# Side chains at a glyoxalase interface

A tryptophan, with its broad aromatic ring, sits on a loop of a glyoxalase from Flavobacteriaceae, beside strands that mix nonpolar and charged side chains. This site is the target for a 67-residue minibinder. All structures here are computed, and each effect on binding comes from a calculation rather than a measurement.

Target sequence: MEENKPTFKSIRTFIGSGNFKISQAFYKDMGFEERIISEKMSLFIKGDISFYLQDYYLKEWLENTMVLLEVESAANFYQHLQELELDRKYENVKVIPVQQNDWGNECMLIDPSGVLWHFAEFK

Starting binder: MTYGEVYREMSAMFKNGASDDEIEAFIEEKAAQYAREHPGETEEEAYNVFRRKQLHFAAIYGLRARQ

Structure prediction before any mutation:
């Protein structure tokens, strides 16, 4: 039995942006609560999940960044994304429909700066 | 062609044990095709999306998630 070992409270990634203001609006529309840290950084929170958004652009970094957010239902989350119409409201945003796989279901989104999000339901 | 169609084909390649070279060649071909079919979107952008998806599938199938 593992007793008195250190425990972890959270992990947070840092995500860049090509246009900080556009990305701030995008992630608020996506459903995160924003807590502004400075003119160049915000914390985005939903429940126990959080990440930092930076006003910092490096094409190679952004085009190599991906995130997986585990969701209860990929189908329900995809329907939610369709209702939000993020791909019509924001340039360069793509929403990819649910894919059924032997390991689970997922839908995906590419944010305004090229960051890839997986919304995965594991079986 | 759509991103979803590419992802379905790539998933099948991983399930069938395709080599790294086969998957790389597939990604290169699909990125070029995607760019030809969607003016205003570059082959480089499509390639980088498909490569990230390749890494995701590699992690899924490589970890052998508990069945």
């Amino acid at each position: 039995m593992e007793e008195n070992k250190p425990t972890f409270k959270s992990i947070r990634t840092f995500i860049g942006s090509g246009n900080f203001k556009i990305s701030q609006a995008f992630y608020k529309d996506m459903g995160f609560e924003e807590r502004i840290i400075s003119e160049k950084m915000s914390l985005f929170i939903k429940g126990d999940i959080s990440f930092y958004l930076q006003d910092y652009y490096l094409k190679e970094w952004l085009e190599n960044t991906m995130v997986l957010l585990e969701v209860e239902s990929a189908a329900n989350f995809y329907q939610h994304l369709q209702e939000l119409e993020l791909d019509r409201k924001y340039e360069n945003v793509k929403v990819i429909p649910v894919q059924q796989n032997d390991w689970g279901n997922e839908c995906m989104l590419i944010d305004p700066s090229g960051v890839l999000w997986h919304f995965a339901e594991f079986k | 062609m759509t991103y979803g169609e590419v992802y379905r084909e790539m998933s099948a390649m991983f399930k069938n044990g395709a080599s790294d070279d086969e998957i790389e060649a597939f990604i290169e071909e699909k990125a070029a095709q995607y760019a030809r079919e969607h003016p205003g979107e570059t082959e480089e952008e499509a390639y980088n999306v498909f490569r990230r998806k390749q890494l995701h599938f590699a992690a899924i199938y490589g970890l052998r998630a508990r069945q």

The binder meets the site with its first and third helices, and the third reaches that tryptophan, the target's Trp103. Every change is made in the binder, and each mutant is built on and compared with the running best, initially the starting design.

## Glu45 to Ser, His56 to Tyr

Problem: What follows from changing Glu45 to Ser and His56 to Tyr in the third helix?

Solution: The modelled interaction gets stronger, and this mutant becomes the running best. Glu45 lies near the target's like-charged Glu63, whereas serine hydrogen-bonds to Glu63 and Lys59. Tyr56 keeps histidine's packing against the target's Leu68, Trp103 and His118, and trades a hydrogen bond to His118 for one to Glu106. Relieved repulsion and the longer ring's reach may both help.

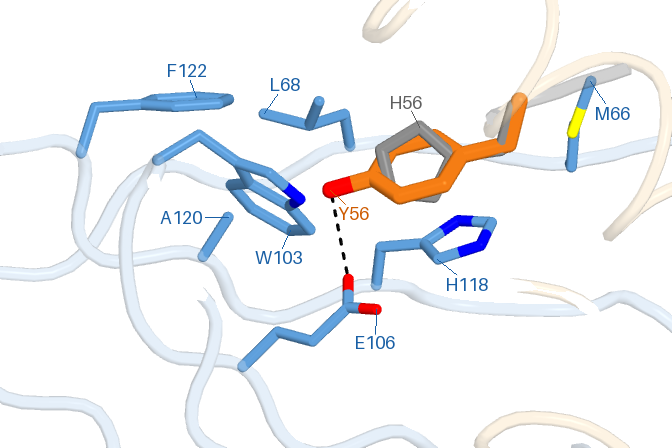
His56 to Tyr, with the old side chain gray, the new one orange and target residues, including Trp103, Glu106 and His118, blue. Each close-up shows one of several predicted models, with close polar atoms joined by dashes; the text goes by what most predictions agree on, which may be fewer bonds.

## Tyr34 to Trp, Ile60 to Met

Problem: How does the binder fare with Tyr34 to Trp and Ile60 to Met?

Solution: The pair is computed to be favorable and is carried forward. Either ring at position 34, in the second helix, only grazes the target's Lys94, and methionine covers the target's Trp103 and Phe122 as isoleucine does. The binder's Tyr56 and Phe57 gain contacts with Trp103, so flexible methionine may let its neighbors settle, though neither change is isolated.

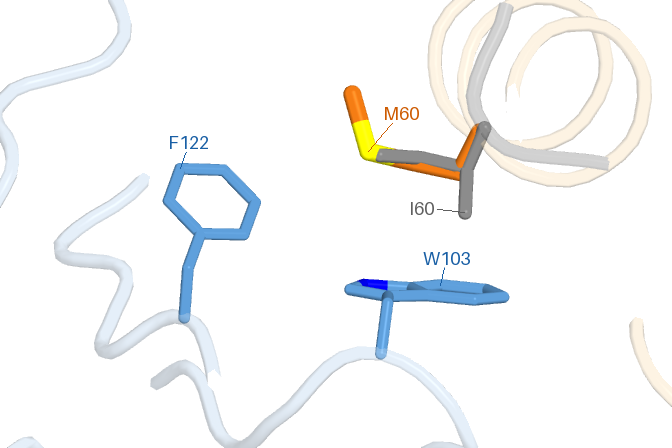
Ile60 to Met beside the target's Trp103 and Phe122.

## Tyr7 to His, Arg52 to Asn

Problem: What happens with Tyr7 to His and Arg52 to Asn?

Solution: The pair is computed to be highly unfavorable, and the binder cannot be placed reliably. Tyr7, in the first helix, normally rests on the target's Ile96 and Met108. Arg52, in the third, hydrogen-bonds to the backbone of the target's Leu62, Glu63, Thr65 and Gly114 while lying against Met66 and Leu116. Asparagine is probably too short for this, although histidine may also contribute.

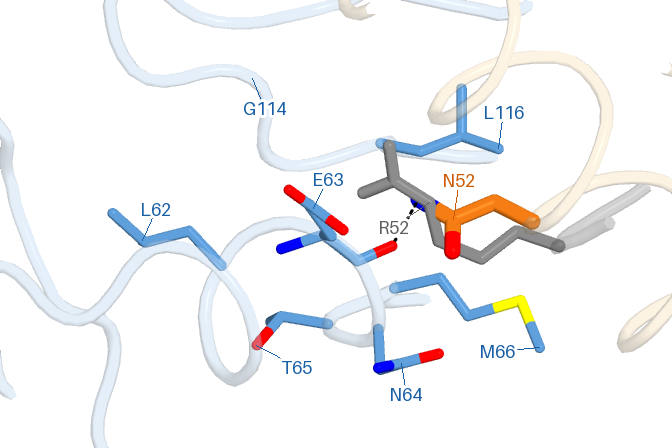
Arg52 to Asn near the target's Leu62, Glu63, Thr65 and Gly114.

## Leu55 to Phe

Problem: What does Leu55 to Phe do in the third helix?

Solution: The modelled interaction gets much weaker. Leucine just brushes the target's Met66, and phenylalanine finds no lasting partner. Elsewhere, the binder's Glu41 loses its salt bridge to the target's Lys94, and binder Val49 leaves target Ile110. The bulkier ring may shift the binder, but local contacts hardly explain so large a loss.

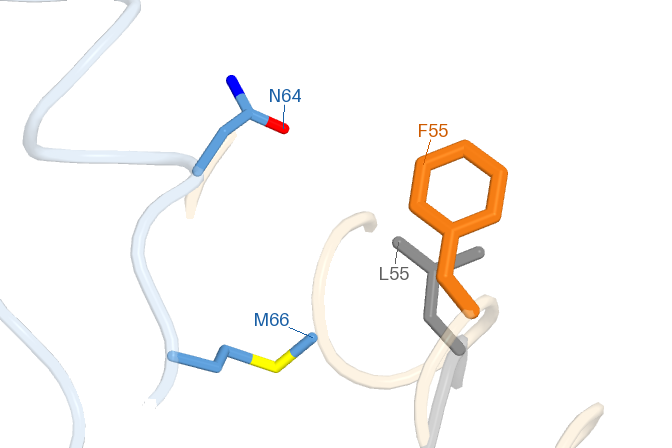
Leu55 to Phe beside the target's Asn64 and Met66.

## Arg64 to Tyr

Problem: How does Arg64 to Tyr, near the binder's C-terminus, compare?

Solution: The modelled interaction is essentially unchanged, and the running best stays. Arginine leans on the target's Trp103, while tyrosine makes no consistent contact, suggesting that this peripheral packing adds little.

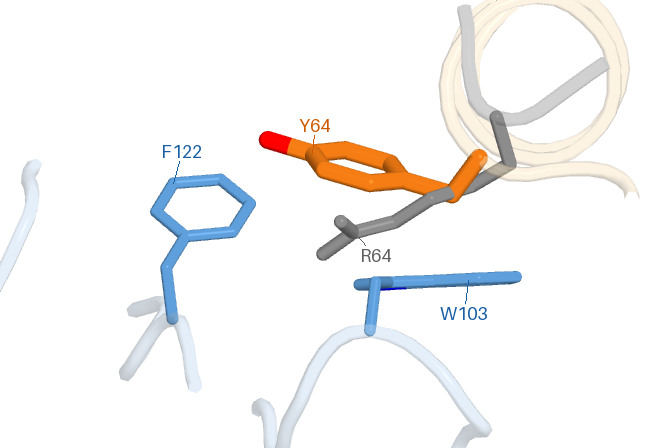
Arg64 to Tyr with the target's Trp103 and Phe122.

## Arg52 to His

Problem: What is the effect of Arg52 to His?

Solution: This change is computed to be strongly unfavorable, leaving the binder's position uncertain. Histidine can donate hydrogen bonds, but it lacks arginine's length and broad, positively charged tip. It probably cannot span the target's backbone carbonyls from Leu62 to Gly114.

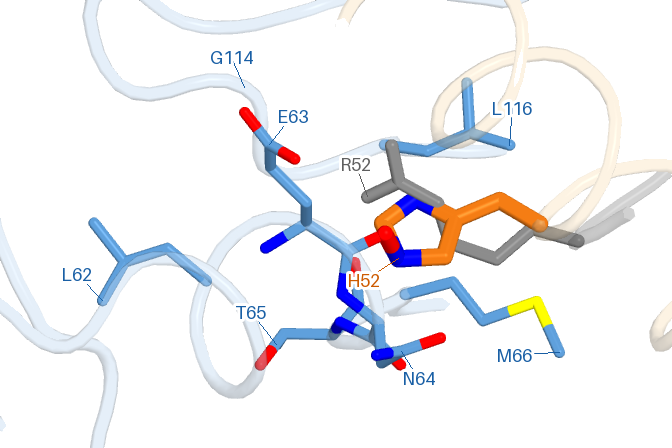
Arg52 to His near the target's Leu62, Glu63, Thr65 and Gly114.

## Tyr3 to Leu, Met60 to Ile

Problem: What comes of Tyr3 to Leu together with Met60 to Ile?

Solution: The modelled interaction gets far weaker. In the first helix, Tyr3 lies across the target's Lys94 and Ile96, but leucine reaches only Ile96. Ile60 still touches the target's Trp103 and Phe122, while the binder loses packing on the target's Met108 and Ile110. The smaller side chain at position 3 may loosen this edge, though the return to isoleucine could share responsibility.

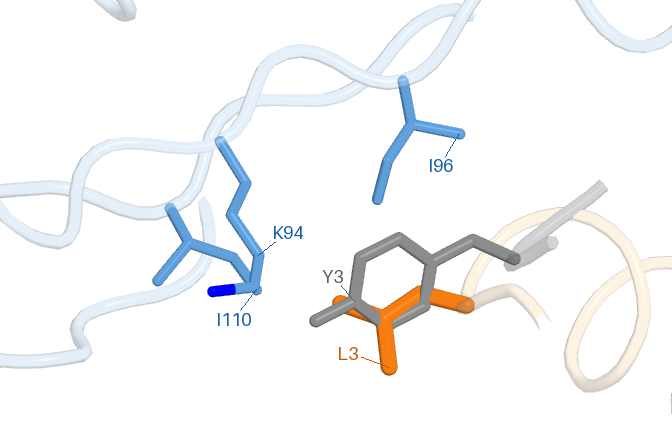
Tyr3 to Leu beside the target's Lys94, Ile96 and Ile110.

## Tyr56 to Trp, Met60 to Ile

Problem: How do Tyr56 to Trp and Met60 to Ile work out?

Solution: Together they are computed to be unfavorable. Trp56 keeps the hydrogen bond to the target's Glu106 and reaches Phe122, but gives up tyrosine's bond to Trp103 and its packing on Met66. Ile60 no longer touches Phe122, and the binder's Phe57 and Tyr61 leave Trp103. The larger ring may crowd this cluster, but its effect cannot be separated from isoleucine's.

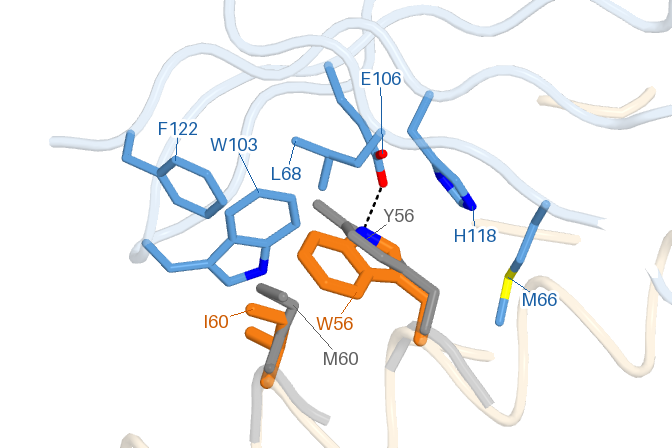
Tyr56 to Trp and Met60 to Ile among the target's Met66, Trp103, Glu106 and Phe122.

## Tyr3 to Leu, Phe57 to Tyr

Problem: Where do Tyr3 to Leu and Phe57 to Tyr leave the binder?

Solution: The modelled interaction gets weaker. Tyr57 keeps phenylalanine's packing on the target's Trp103 and adds hydrogen bonds to Gln99 and Glu106. Leu3 touches the target's Lys94 and Ile96, as tyrosine does, yet packing on Met108 and Ile110 is again lost. Leucine is a plausible cause, being common to both Leu3 mutants, but is never tested alone.

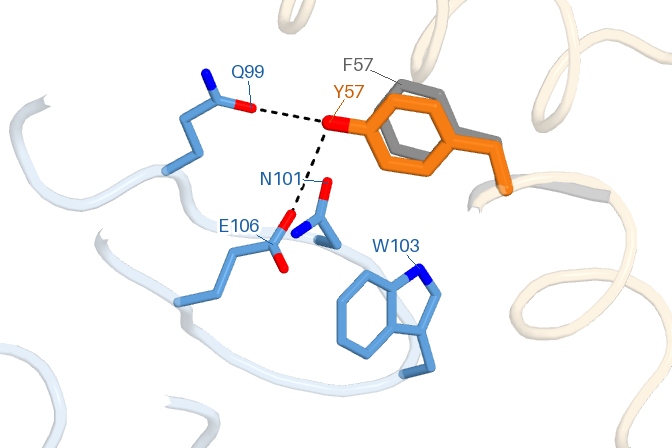
Phe57 to Tyr with the target's Gln99, Trp103 and Glu106.

## Asn48 to Pro, Phe57 to Asn

Problem: What results from Asn48 to Pro and Phe57 to Asn, both in the third helix?

Solution: The combination is computed to be unfavorable. Proline still touches the target's Glu63 but cannot supply asparagine's hydrogen bond, and the binder's Ser45 loses its bonds too. Asn57 gives up the aromatic packing on the target's Trp103. Either loss could matter, as could proline's tendency to distort helices.

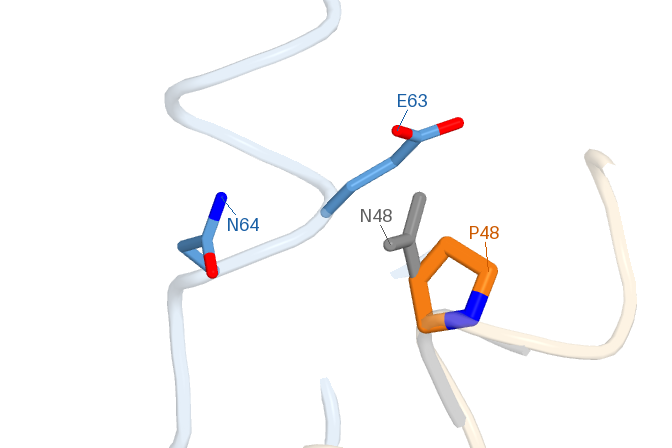
Asn48 to Pro beside the target's Glu63 and Asn64.

## Arg8 to Phe, Glu44 to Gln

Problem: How does the interface respond to Arg8 to Phe and Glu44 to Gln?

Solution: The modelled interaction gets markedly weaker. In the first helix, Phe8 settles against the target's Gln99, which arginine only skims. In the third, Gln44 loses glutamate's contact with the target's Lys59, and the binder's Glu41 salt bridge also disappears. Removing an acid near a lysine may hurt, but the cause is unresolved.

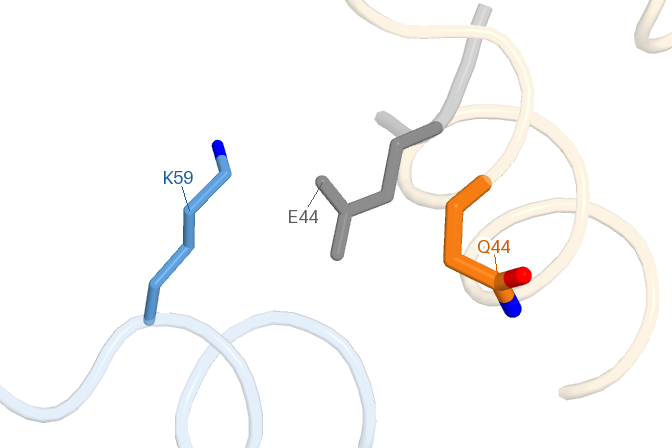
Glu44 to Gln near the target's Lys59.

## Arg8 to Tyr, Asn48 to Met

Problem: What do Arg8 to Tyr and Asn48 to Met bring?

Solution: They are computed to be very unfavorable, with no dependable binding arrangement. Methionine cannot replace asparagine's hydrogen bond to the target's Glu63. Arg8 has little contact with the target's Gln99 to lose, but both mutants with a ring there fare poorly, so either change may be responsible.

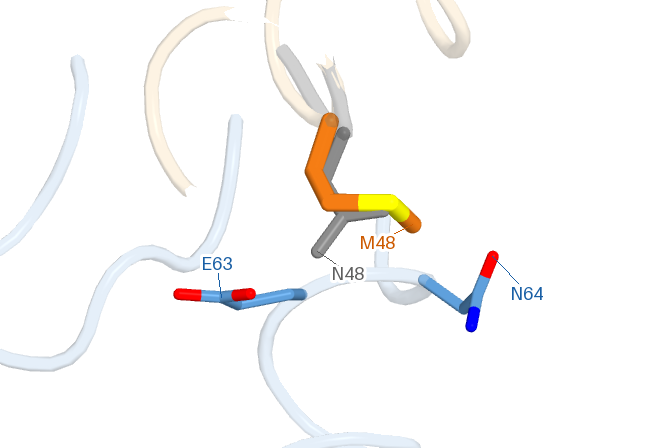
Asn48 to Met beside the target's Glu63 and Asn64.

## Glu44 to Pro, Arg64 to Leu

Problem: What is the outcome of Glu44 to Pro with Arg64 to Leu?

Solution: The modelled interaction gets much weaker, and no trustworthy complex emerges. The replaced side chains touch the target's Lys59 and Trp103, respectively. Since position 64 tolerates tyrosine, suspicion falls more on proline, which removes a charge and constrains the backbone early in the third helix. That remains an inference.

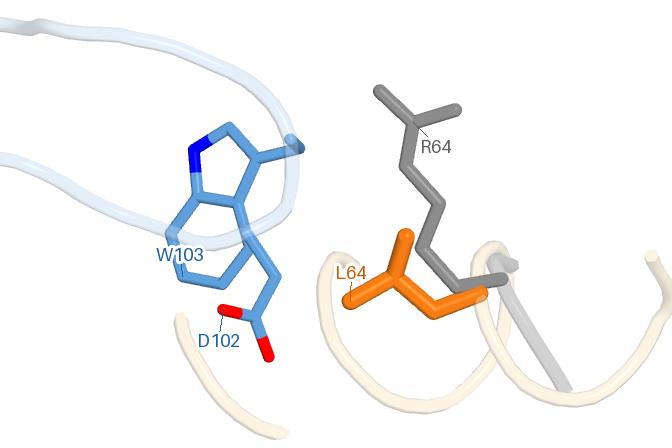
Arg64 to Leu near the target's Asp102 and Trp103.

## Ser11 to Asn

Problem: How does Ser11 to Asn, in the first helix, fare?

Solution: The change is computed to be about neutral and is not kept. Serine scarcely reaches the target's Gln99, while the longer asparagine hydrogen-bonds to Asn101. That bond may merely replace one to water, or be offset as the binder's Glu44 leaves the target's Lys59.

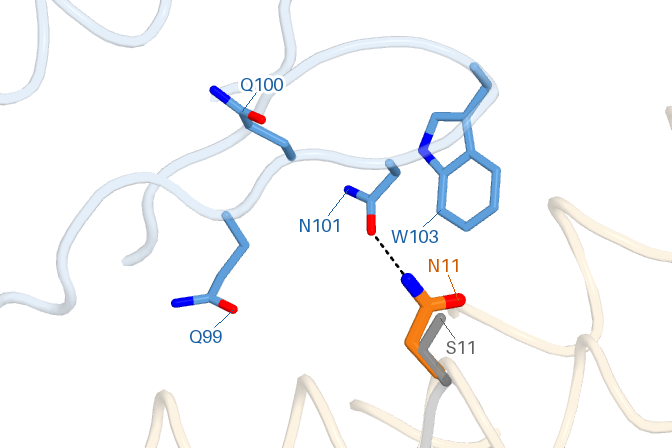
Ser11 to Asn with the target's Gln99 and Asn101.

## Lys53 to Leu

Problem: What happens with Lys53 to Leu in the third helix?

Solution: The modelled interaction gets much stronger, making this mutant the running best. Lysine forms a salt bridge with the target's Glu106, hydrogen-bonds to His118 and rests on Met108. Leucine keeps only the Met108 contact, while the binder's Tyr7 leaves the target's Ile96 and gains hydrogen bonds to Asn101 and Glu106. Leucine probably suits the nonpolar methionine and avoids the cost of burying a charge, with tyrosine taking over as a partner for Glu106.

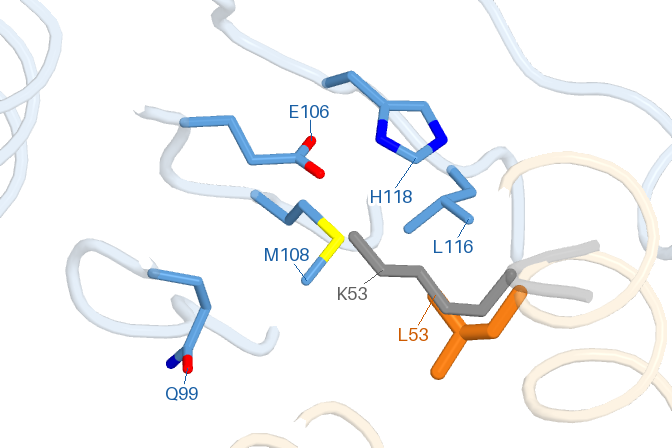
Lys53 to Leu among the target's Glu106, Met108 and His118.

## Arg52 to Ile

Problem: What does Arg52 to Ile do?

Solution: It is computed to be highly unfavorable, and the binder's placement becomes unreliable. Isoleucine might suit the target's Met66 and Leu116, but its side chain cannot hydrogen-bond to the backbone as arginine's does. Nonpolar packing alone appears insufficient here.

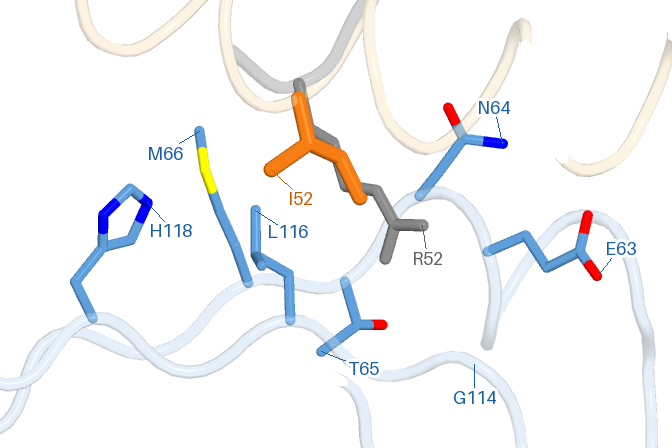
Arg52 to Ile, overlaid on the earlier design's pose, near the target's Met66, Gly114 and Leu116.

## Lys15 to Asn, Arg52 to His

Problem: How does Lys15 to Asn combine with Arg52 to His?

Solution: The modelled interaction gets far weaker, without a well-defined complex. Lys15, in the first helix, only brushes the target's Asp102. Histidine at position 52 has a similar effect alone, so losing arginine's bonds to the target backbone is probably explanation enough.

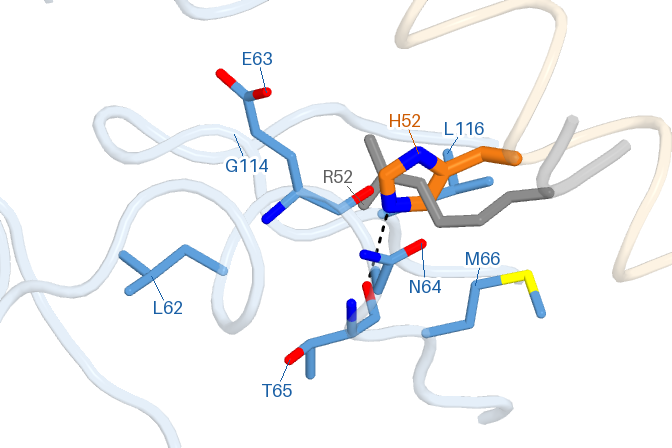
Arg52 to His with the target's Leu62, Glu63, Thr65 and Gly114.

## Tyr7 to Lys, Glu41 to Phe

Problem: What follows from Tyr7 to Lys and Glu41 to Phe?

Solution: The pair is computed to be strongly unfavorable, and the binder cannot be positioned with confidence. Lysine removes a ring that covers the target's Gln99 and Met108 and hydrogen-bonds to Asn101 and Glu106. Phenylalanine removes the salt bridge from the binder's loop to the target's Lys94. Either loss could contribute.

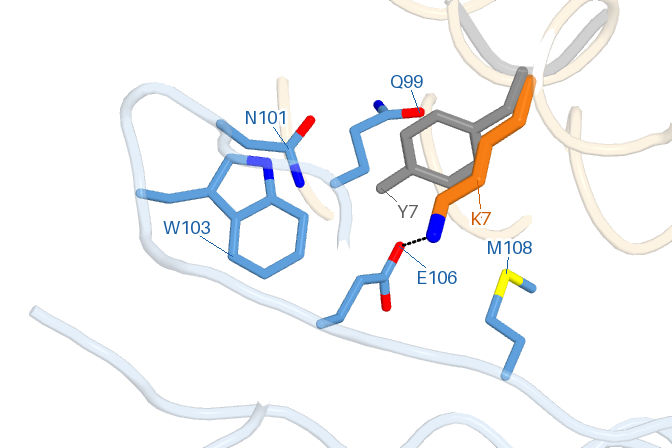
Tyr7 to Lys among the target's Gln99, Asn101, Glu106 and Met108.

## The resulting design

The best design overall is the Lys53 to Leu mutant, which also carries Trp34, Ser45, Tyr56 and Met60. Its interface is confidently predicted, and its modelled interaction is much stronger than the starting binder's.

Final sequence: MTYGEVYREMSAMFKNGASDDEIEAFIEEKAAQWAREHPGETEESAYNVFRRLQLYFAAMYGLRARQ

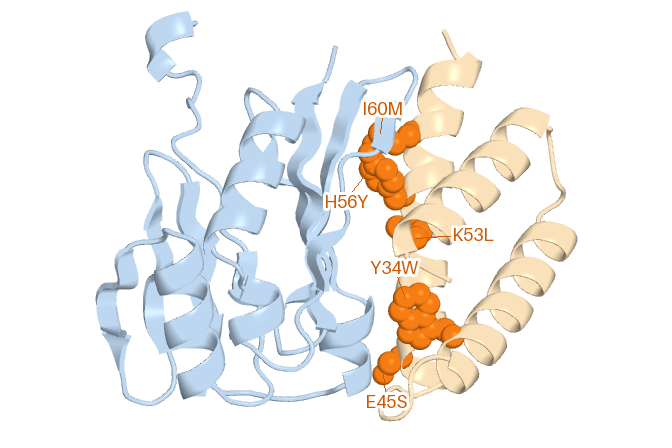
The final complex, with the target pale blue, the binder pale orange and side chains that differ from the start as orange spheres.

## What this target wants

The predictions favor arginine at binder position 52, where it reaches the target's backbone. Every replacement tried there leaves the complex uncertain. Next door, they favor nonpolar leucine over lysine at position 53, against the target's Met108, even at the price of a salt bridge.

Other preferences rest on paired changes and are less certain. Around the target's Trp103, the predictions favor binder Tyr56, Phe57 and Met60. On the strands, they favor the binder's tyrosines at positions 3 and 7, the latter combining packing with hydrogen bonds. Neutral, polar Ser45 and Asn48 suit the target's Glu63, while acidic Glu41 and Glu44 face its Lys94 and Lys59.

The computed results argue against phenylalanine at binder position 55 and, more tentatively, against rings at position 8, tryptophan at 56 and proline in the third helix. Asparagine at 11 and tyrosine at 64 make little predicted difference, and an added hydrogen bond does not by itself promise a stronger modelled interaction.